# Mutating a minibinder against an integron gene cassette protein

The target is an integron gene cassette protein from Pseudomonadota.

Target sequence: MANMQAKVELVTRIRNVLREGGLVEMVVWRLPQPVPPSPHAFKYRLAYVVDGERVVGFDNERGKGDHKHVGALECPYQFVDVDRLIDDFQIEVETWNNAH

Starting binder sequence: SVRIEDLSEEEKIEYLSEFIEEAMEIYGELGYEEKVAILKEALEALKRGDRERRRELAERLKGFSDDKLAYMFENHPEGVLQ

In silico complex, binder last:
Amino acid sequence: MANMQAKVELVTRIRNVLREGGLVEMVVWRLPQPVPPSPHAFKYRLAYVVDGERVVGFDNERGKGDHKHVGALECPYQFVDVDRLIDDFQIEVETWNNAH
Amino acid sequence: SVRIEDLSEEEKIEYLSEFIEEAMEIYGELGYEEKVAILKEALEALKRGDRERRRELAERLKGFSDDKLAYMFENHPEGVLQ
């Protein structure tokens, strides 16, 4: 039975242009309960898109758990909290911009 | 950076539509089908420009969804990002 009083909470929703052709999008939601298999109650999608292609991404789509994308590489990500998530994402974005 | 108040009215509608669609996905995954139905109606009202219906749905959203979403739906998005 669904809990009619449960709410999802928007923690962060940001869309910023960092440079010509480069767009950062961050969306973080707090859920009233974890959605299995996730062990925590946050749902997020952080993306850096350059010229229409995602070059850095952090997300936890249902069934995949916490993971990150750097270019074509996809690997597990250890979620700690939202502040750390945002910091880790920003570091990867800076790293990509410095290399490109 | 781009601020919400700098967006065109069409861009603001698109931003809010994406926001509603994300909420629908989350509530659907959680099994809250009544909330999904309300959000679907809200999305349709937004896209057809039905301000009277948007106002009516905003009150229902306050009872079932994120208060920021209800506020944005009733008002322009820039008020939520302050």

All structures and binding outcomes here are computed predictions, not measurements.

Step 1. The binder mutations V2H+K62Q change V2, a loop residue grazing target R15, N16 and V17, and K62, which makes no lasting contact from helix 3. The pair is expected to leave affinity essentially intact. H2 grazes the same residues and Q62 stays free, so the starting design remains the incumbent, the best so far.

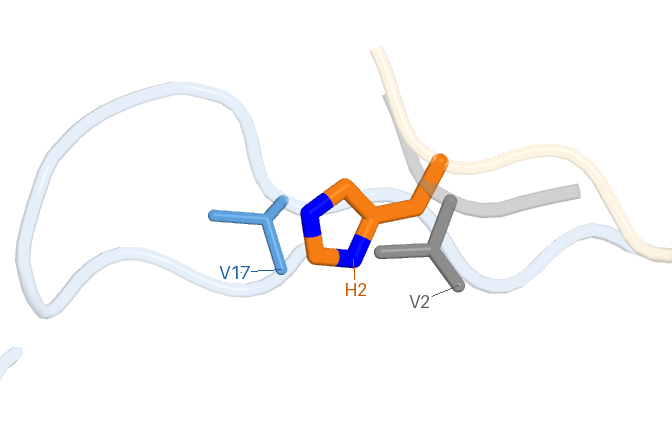
V2H near target V17, with the old side chain gray, the new one orange and the target blue. The close-ups each come from a single predicted structure, whose polar contacts are dashed; the text follows the consensus of the predictions, so the two can differ.

Step 2. E18W replaces a helix 1 glutamate that forms salt bridges with target R13 and R15. Should it be made, recognition of the target is predicted to improve greatly. W18 lies against target L10, R13, V27 and W29, while binder E22 trades its R13 salt bridge for a hydrogen bond to W29. Covering this largely hydrophobic patch probably outweighs the lost charge pairs. The mutation is kept.

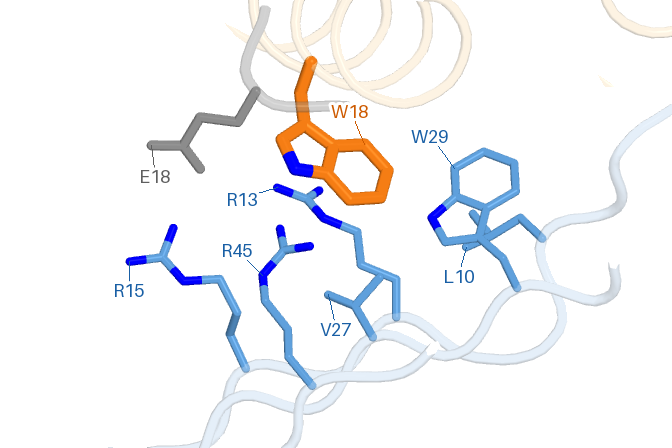
E18W among target L10, R13, R15, V27, W29 and R45.

Step 3. A23V+S65V changes A23 in helix 1, which has no stable contact, and loop residue S65, which hydrogen-bonds to target Q5 and K7. According to the prediction, the pair makes the binder better at holding the target. V23 reaches target V8 and W29, while V65 only brushes K7 and V8. The binder shifts, pairing its backbone at F64 and D66 with that of target V8. Either mutation could be responsible, and both carry forward.

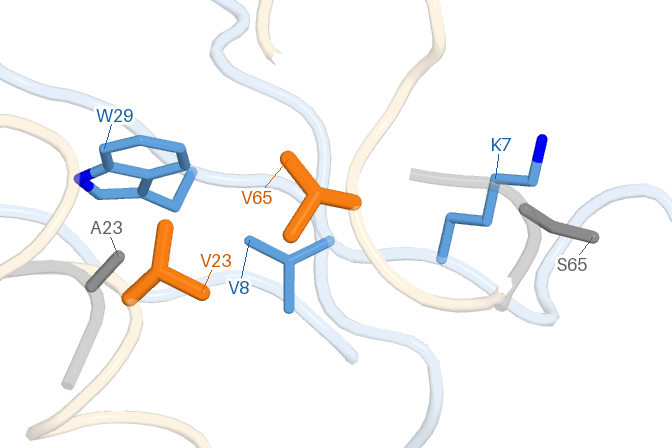
A23V+S65V near target K7, V8 and W29, with the old binder superposed on the new pose.

Step 4. K62E reverses the charge of a residue that now has a backbone hydrogen bond to target K7. Predicted affinity stands below that of the incumbent. E62 loses the bond and forms no salt bridge in exchange, which may explain the decline. K62 stays.

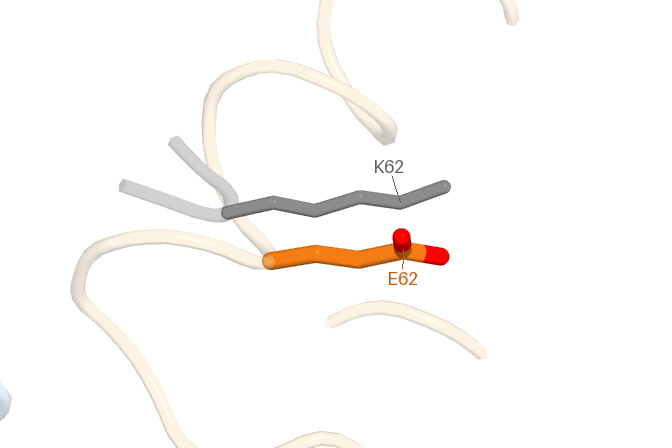
K62E, with no target residue near enough to draw.

Step 5. W18Q+I26Q alters two helix 1 residues: W18, on target L10, R13, V27 and W29, and I26, on target V8, W29, L31 and K43. Carrying both, the binder is predicted to bind far worse than the incumbent. Q18 only skims R13, and Q26 hydrogen-bonds to K43 but loses L31. Reduced hydrophobic burial is the likely cost, and the pair is dropped.

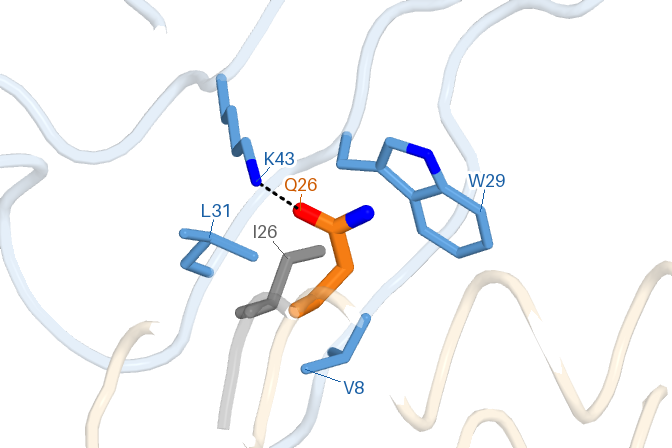
I26Q beside target V8, W29, L31 and K43.

Step 6. S1Q+W18Q takes the same tryptophan off its patch and changes the terminal S1, currently without a lasting contact. This is expected to lower affinity. Q1 remains free and Q18 hardly reaches target R13, pointing to position 18 as the cause. Neither is kept.

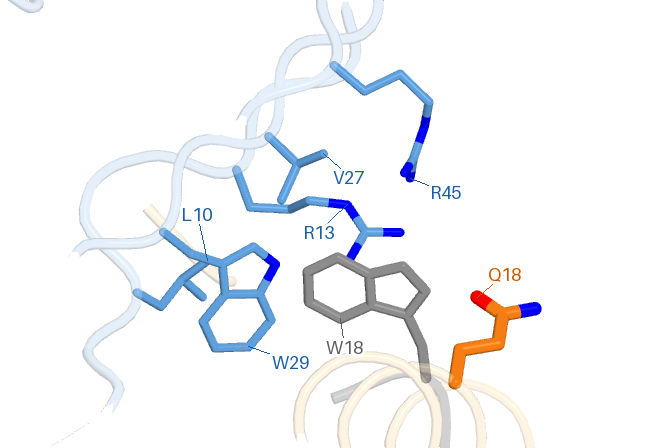
W18Q with target L10, R13, V27, W29 and R45.

Step 7. W18Q alone replaces the ring covering target L10, R13, V27 and W29. Should it be made, recognition is predicted to deteriorate. Q18 hydrogen-bonds to R13 and binder F19 picks up L10 and R13, apparently without making up for the ring. The steeper fall in step 5 suggests that I26Q did harm of its own. W18 stays.

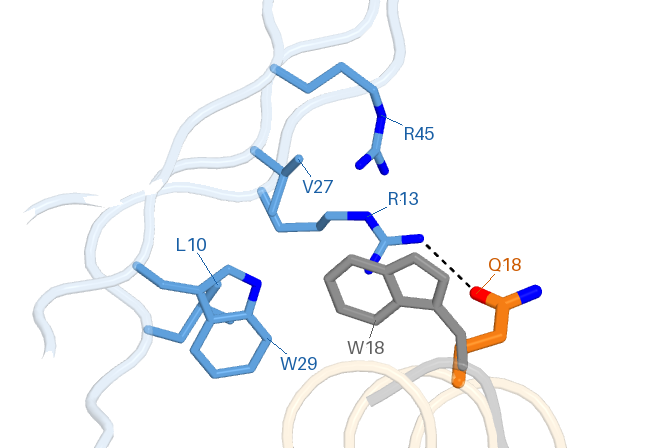
W18Q alone, facing target L10, R13, V27, W29 and R45.

Step 8. Y27E+F64M changes two partners of target V8: Y27 in helix 1 rests on it and hydrogen-bonds to its backbone, while F64 in helix 3 pairs with it backbone to backbone. According to the prediction, the binder becomes worse at holding the target. Both new residues merely graze V8, and binder D66 loses its contacts with target V8, E9 and L10. This edge of the interface seems to loosen, and the pair is discarded.

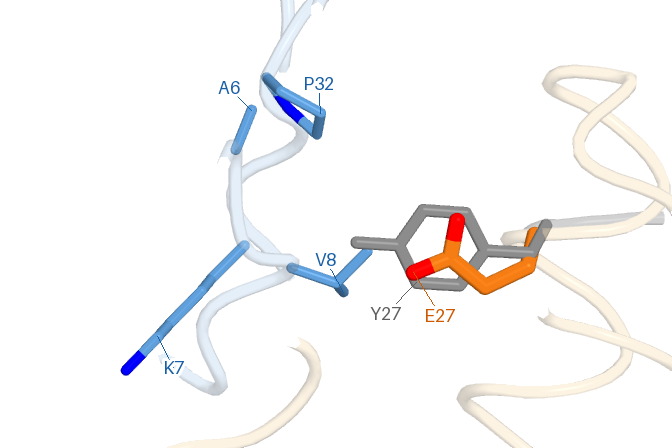
Y27E near target A6, K7, V8 and P32.

Step 9. F64M+M72F changes the same backbone partner of target V8, along with M72, which has no lasting contact from helix 4. Predicted affinity stands above that of the incumbent, and both mutations are adopted. M64 preserves the backbone bond and F72 stays off the target, so the contacts do not explain the gain. The result does suggest that Y27E was the liability in step 8.

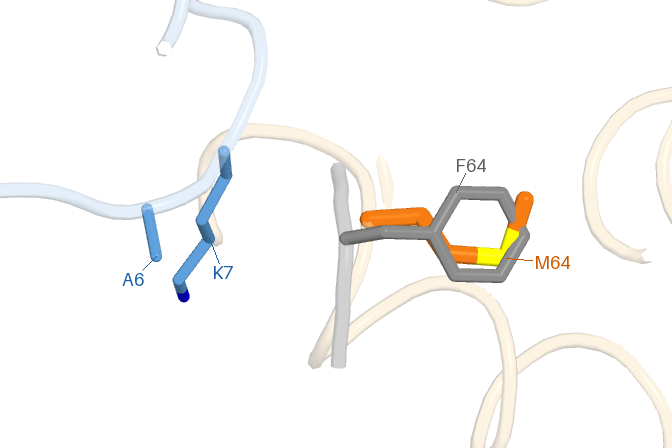
F64M beside target A6 and K7.

Step 10. D66I+D67L replaces loop residue D66, which touches target E9 and bonds to the backbone of V8 and L10, and D67 in helix 4, which pairs with target K7. Carrying these, the binder is predicted to bind far worse. I66 keeps V8 and E9 but loses the L10 hydrogen bond, and L67 disengages. Nonpolar side chains can supply neither that bond nor the salt bridge, a plausible cause. Both aspartates stay.

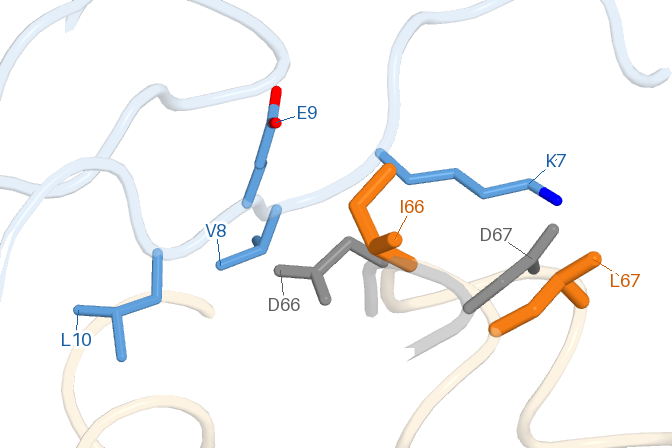
D66I+D67L along target K7, V8, E9 and L10.

Step 11. F19E+K62W changes F19 in helix 1, lightly touching target W29, and K62, with its backbone bond to target K7. The pair is expected to lower affinity sharply. E19 meets W29, W62 loses contact, and binder W18, E22 and M64 each give up an interaction. A charge beside the hydrophobic patch or bulk in helix 3 could be responsible. Neither is kept.

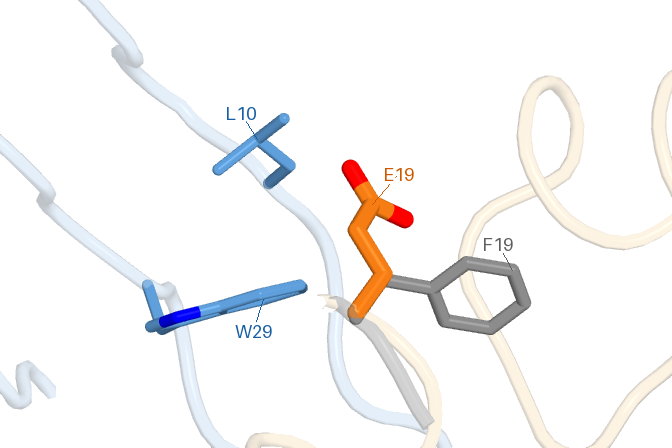
F19E near target L10 and W29.

Step 12. E22K reverses a helix 1 charge that pairs with target R45, on a side chain that also touches and hydrogen-bonds to target W29. Should it be made, recognition is predicted to deteriorate severely. No reliable binding arrangement emerges, so new contacts cannot be read, though repulsion from R45 is a reasonable guess. E22 stays.

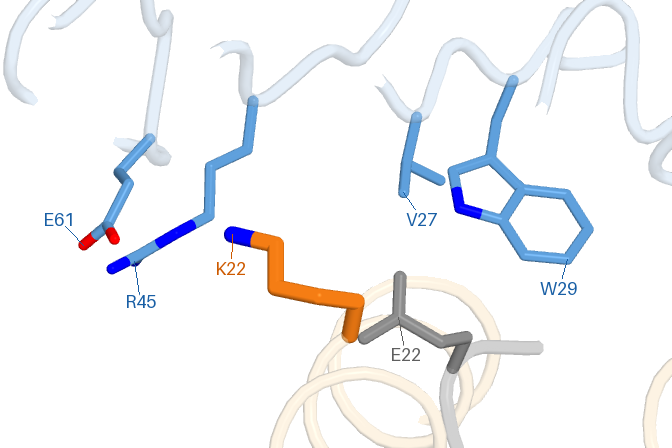
E22K with target V27, W29, R45 and E61.

Step 13. W18P+D67E replaces the tryptophan spanning target L10, R13, V27 and W29 and lengthens the acid paired with target K7. According to the prediction, the binder becomes far worse at holding the target. Neither new residue maintains contact. Proline removes the ring and may distort helix 1, but its share of the loss is not isolated. The incumbent stands.

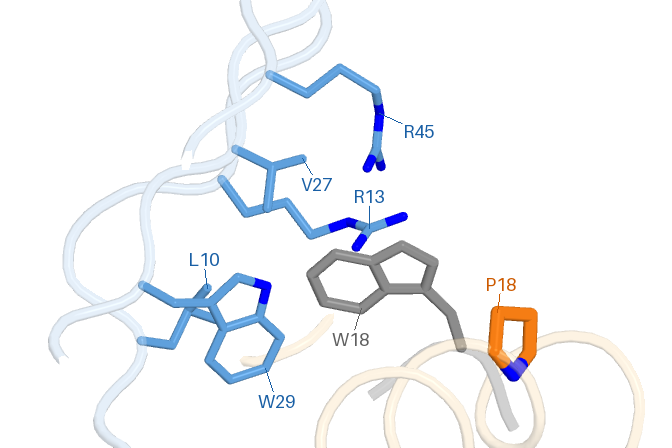
W18P opposite target L10, R13, V27, W29 and R45.

Step 14. E22S shortens and neutralizes the partner of target W29 and R45. Predicted affinity stands below that of the incumbent. S22 still touches W29 but lacks the hydrogen bond and salt bridge. The loss is milder than with lysine, consistent with removing an attraction without adding repulsion. E22 is retained.

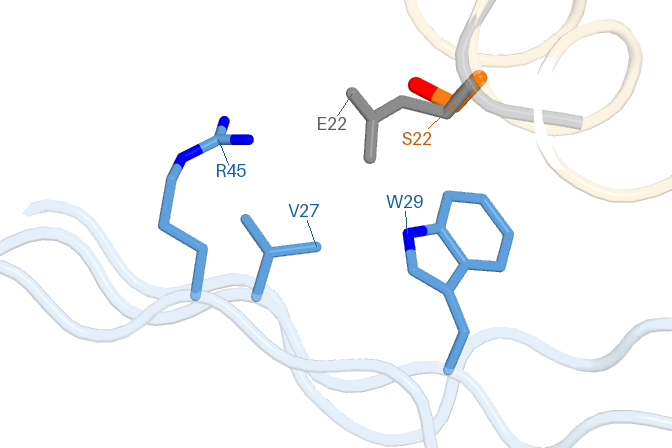
E22S beside target V27, W29 and R45.

Step 15. I26Q+L30A changes I26, seated on target V8, W29, L31 and K43, and L30, a helical turn later, on target loop residues P32, Q33 and V35. Carrying both, the binder is predicted to bind far worse. Its placement is too uncertain to assign contacts, but weakening adjacent hydrophobic anchors may release this end of helix 1. The pair is dropped.

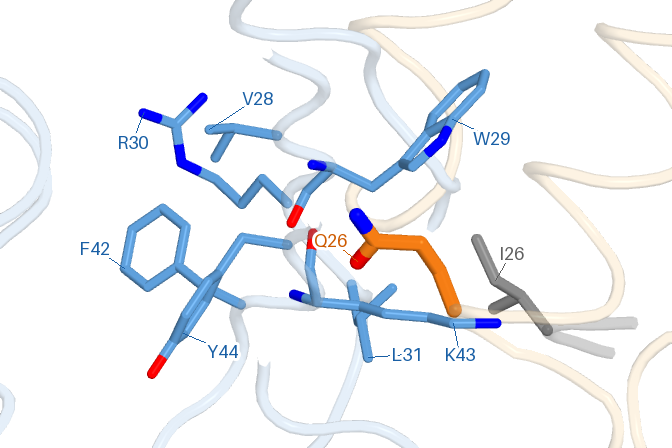
I26Q superposed on the earlier pose, near target W29, L31 and K43.

Step 16. I26A trims the side chain lying among target V8, W29, L31 and K43. It is expected to lower affinity. A26 retains V8 and K43 but no longer reaches W29 or L31, suggesting that the site needs size as well as nonpolar character. I26 stays.

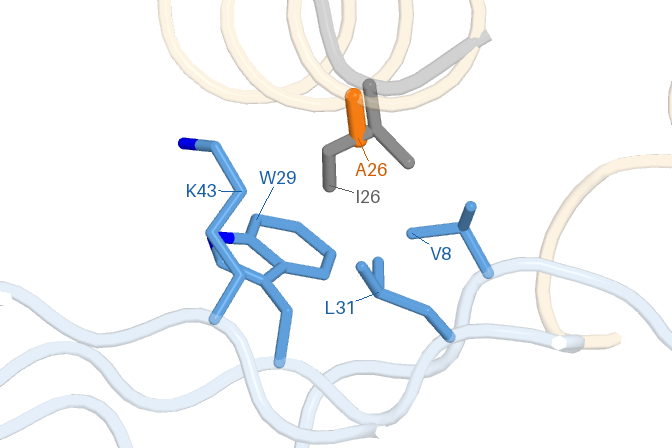
I26A among target V8, W29, L31 and K43.

Step 17. E29D+L69K changes E29 in helix 1, which touches target V35 and pairs with K43, and L69 in helix 4, which leans on target W29. Should both be made, recognition is predicted to deteriorate. The shorter D29 keeps V35 but loses the salt bridge, while K69 leaves W29 for target M4. Either loss could matter, and neither mutation is kept.

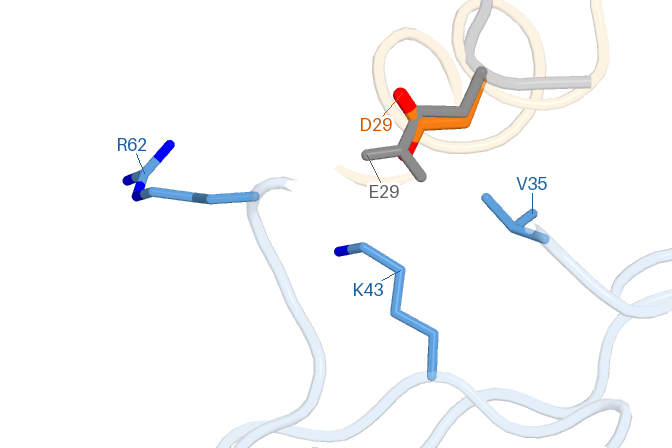
E29D near target V35, K43 and R62.

Step 18. D66E+L69H changes the aspartate along target V8, E9 and L10 and the leucine on target W29. According to the prediction, the binder is about as good at holding the target as before. E66 loses the V8 backbone pairing but keeps E9 and the L10 hydrogen bond, and H69 settles on L10. Preserving the acid may explain the tolerance. The incumbent is unchanged.

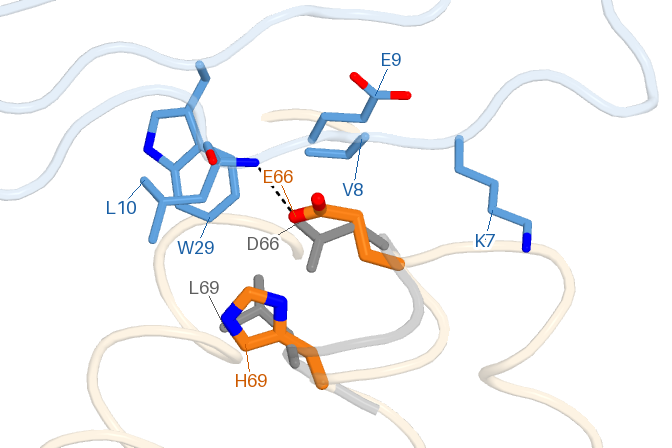
D66E+L69H with target K7, V8, E9, L10 and W29.

Step 19. W18Y puts a smaller, more polar aromatic in place of the ring on target L10, R13, V27 and W29. Predicted affinity stands far below that of the incumbent. Y18 leaves the patch to hydrogen-bond with target R45, and binder E22 loses its bond to W29. Aromatic character alone appears insufficient, and W18 stays.

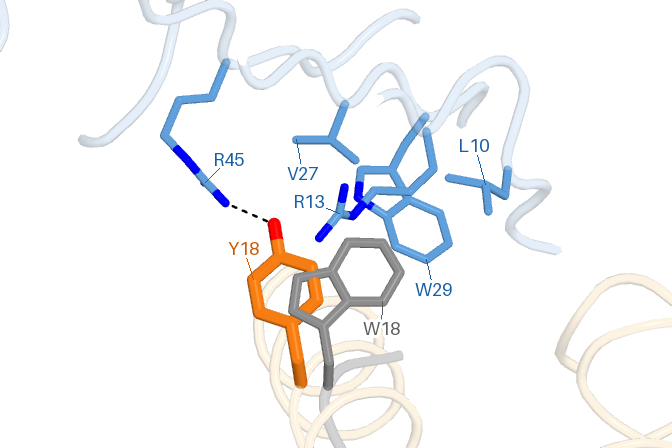
W18Y among target L10, R13, V27, W29 and R45.

The best design overall carries E18W+A23V+F64M+S65V+M72F. Its interface is modelled with confidence, and it is predicted to bind far better than the start.

Final binder sequence: SVRIEDLSEEEKIEYLSWFIEEVMEIYGELGYEEKVAILKEALEALKRGDRERRRELAERLKGMVDDKLAYFFENHPEGVLQ

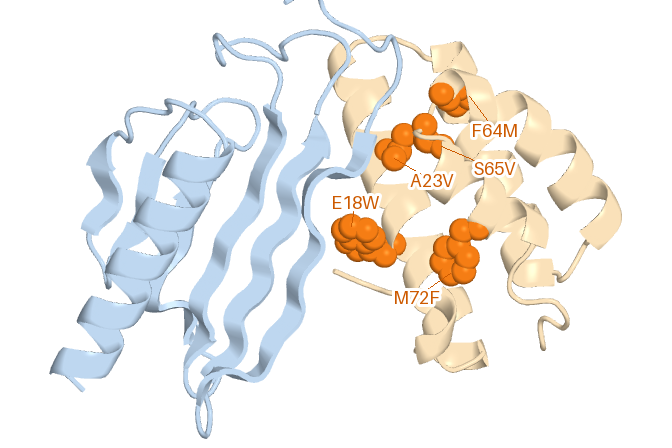
The final complex, with the target pale blue, the binder pale orange and the mutated side chains as orange spheres.

The predictions favor a binder helix that covers the target's hydrophobic surface around V8, L10, V27 and W29. On the binder, that means tryptophan at 18, a sizeable nonpolar residue at 26, and glutamate at 22 to engage target W29 and R45. Binder V23, Y27, E29 and L30 extend this face, though they were tested only in paired mutations, as were M64, V65 and F72.

They also favor backbone pairing between binder positions 64 and 66 and target V8, supported by lysine at 62, an acid at 66 for the target's L10 backbone, and aspartate at 67 for target K7. They disfavor glutamine, tyrosine or probably proline at 18, lysine or serine at 22, small or polar residues at 26, glutamate at 62, and making 66 and 67 both hydrophobic.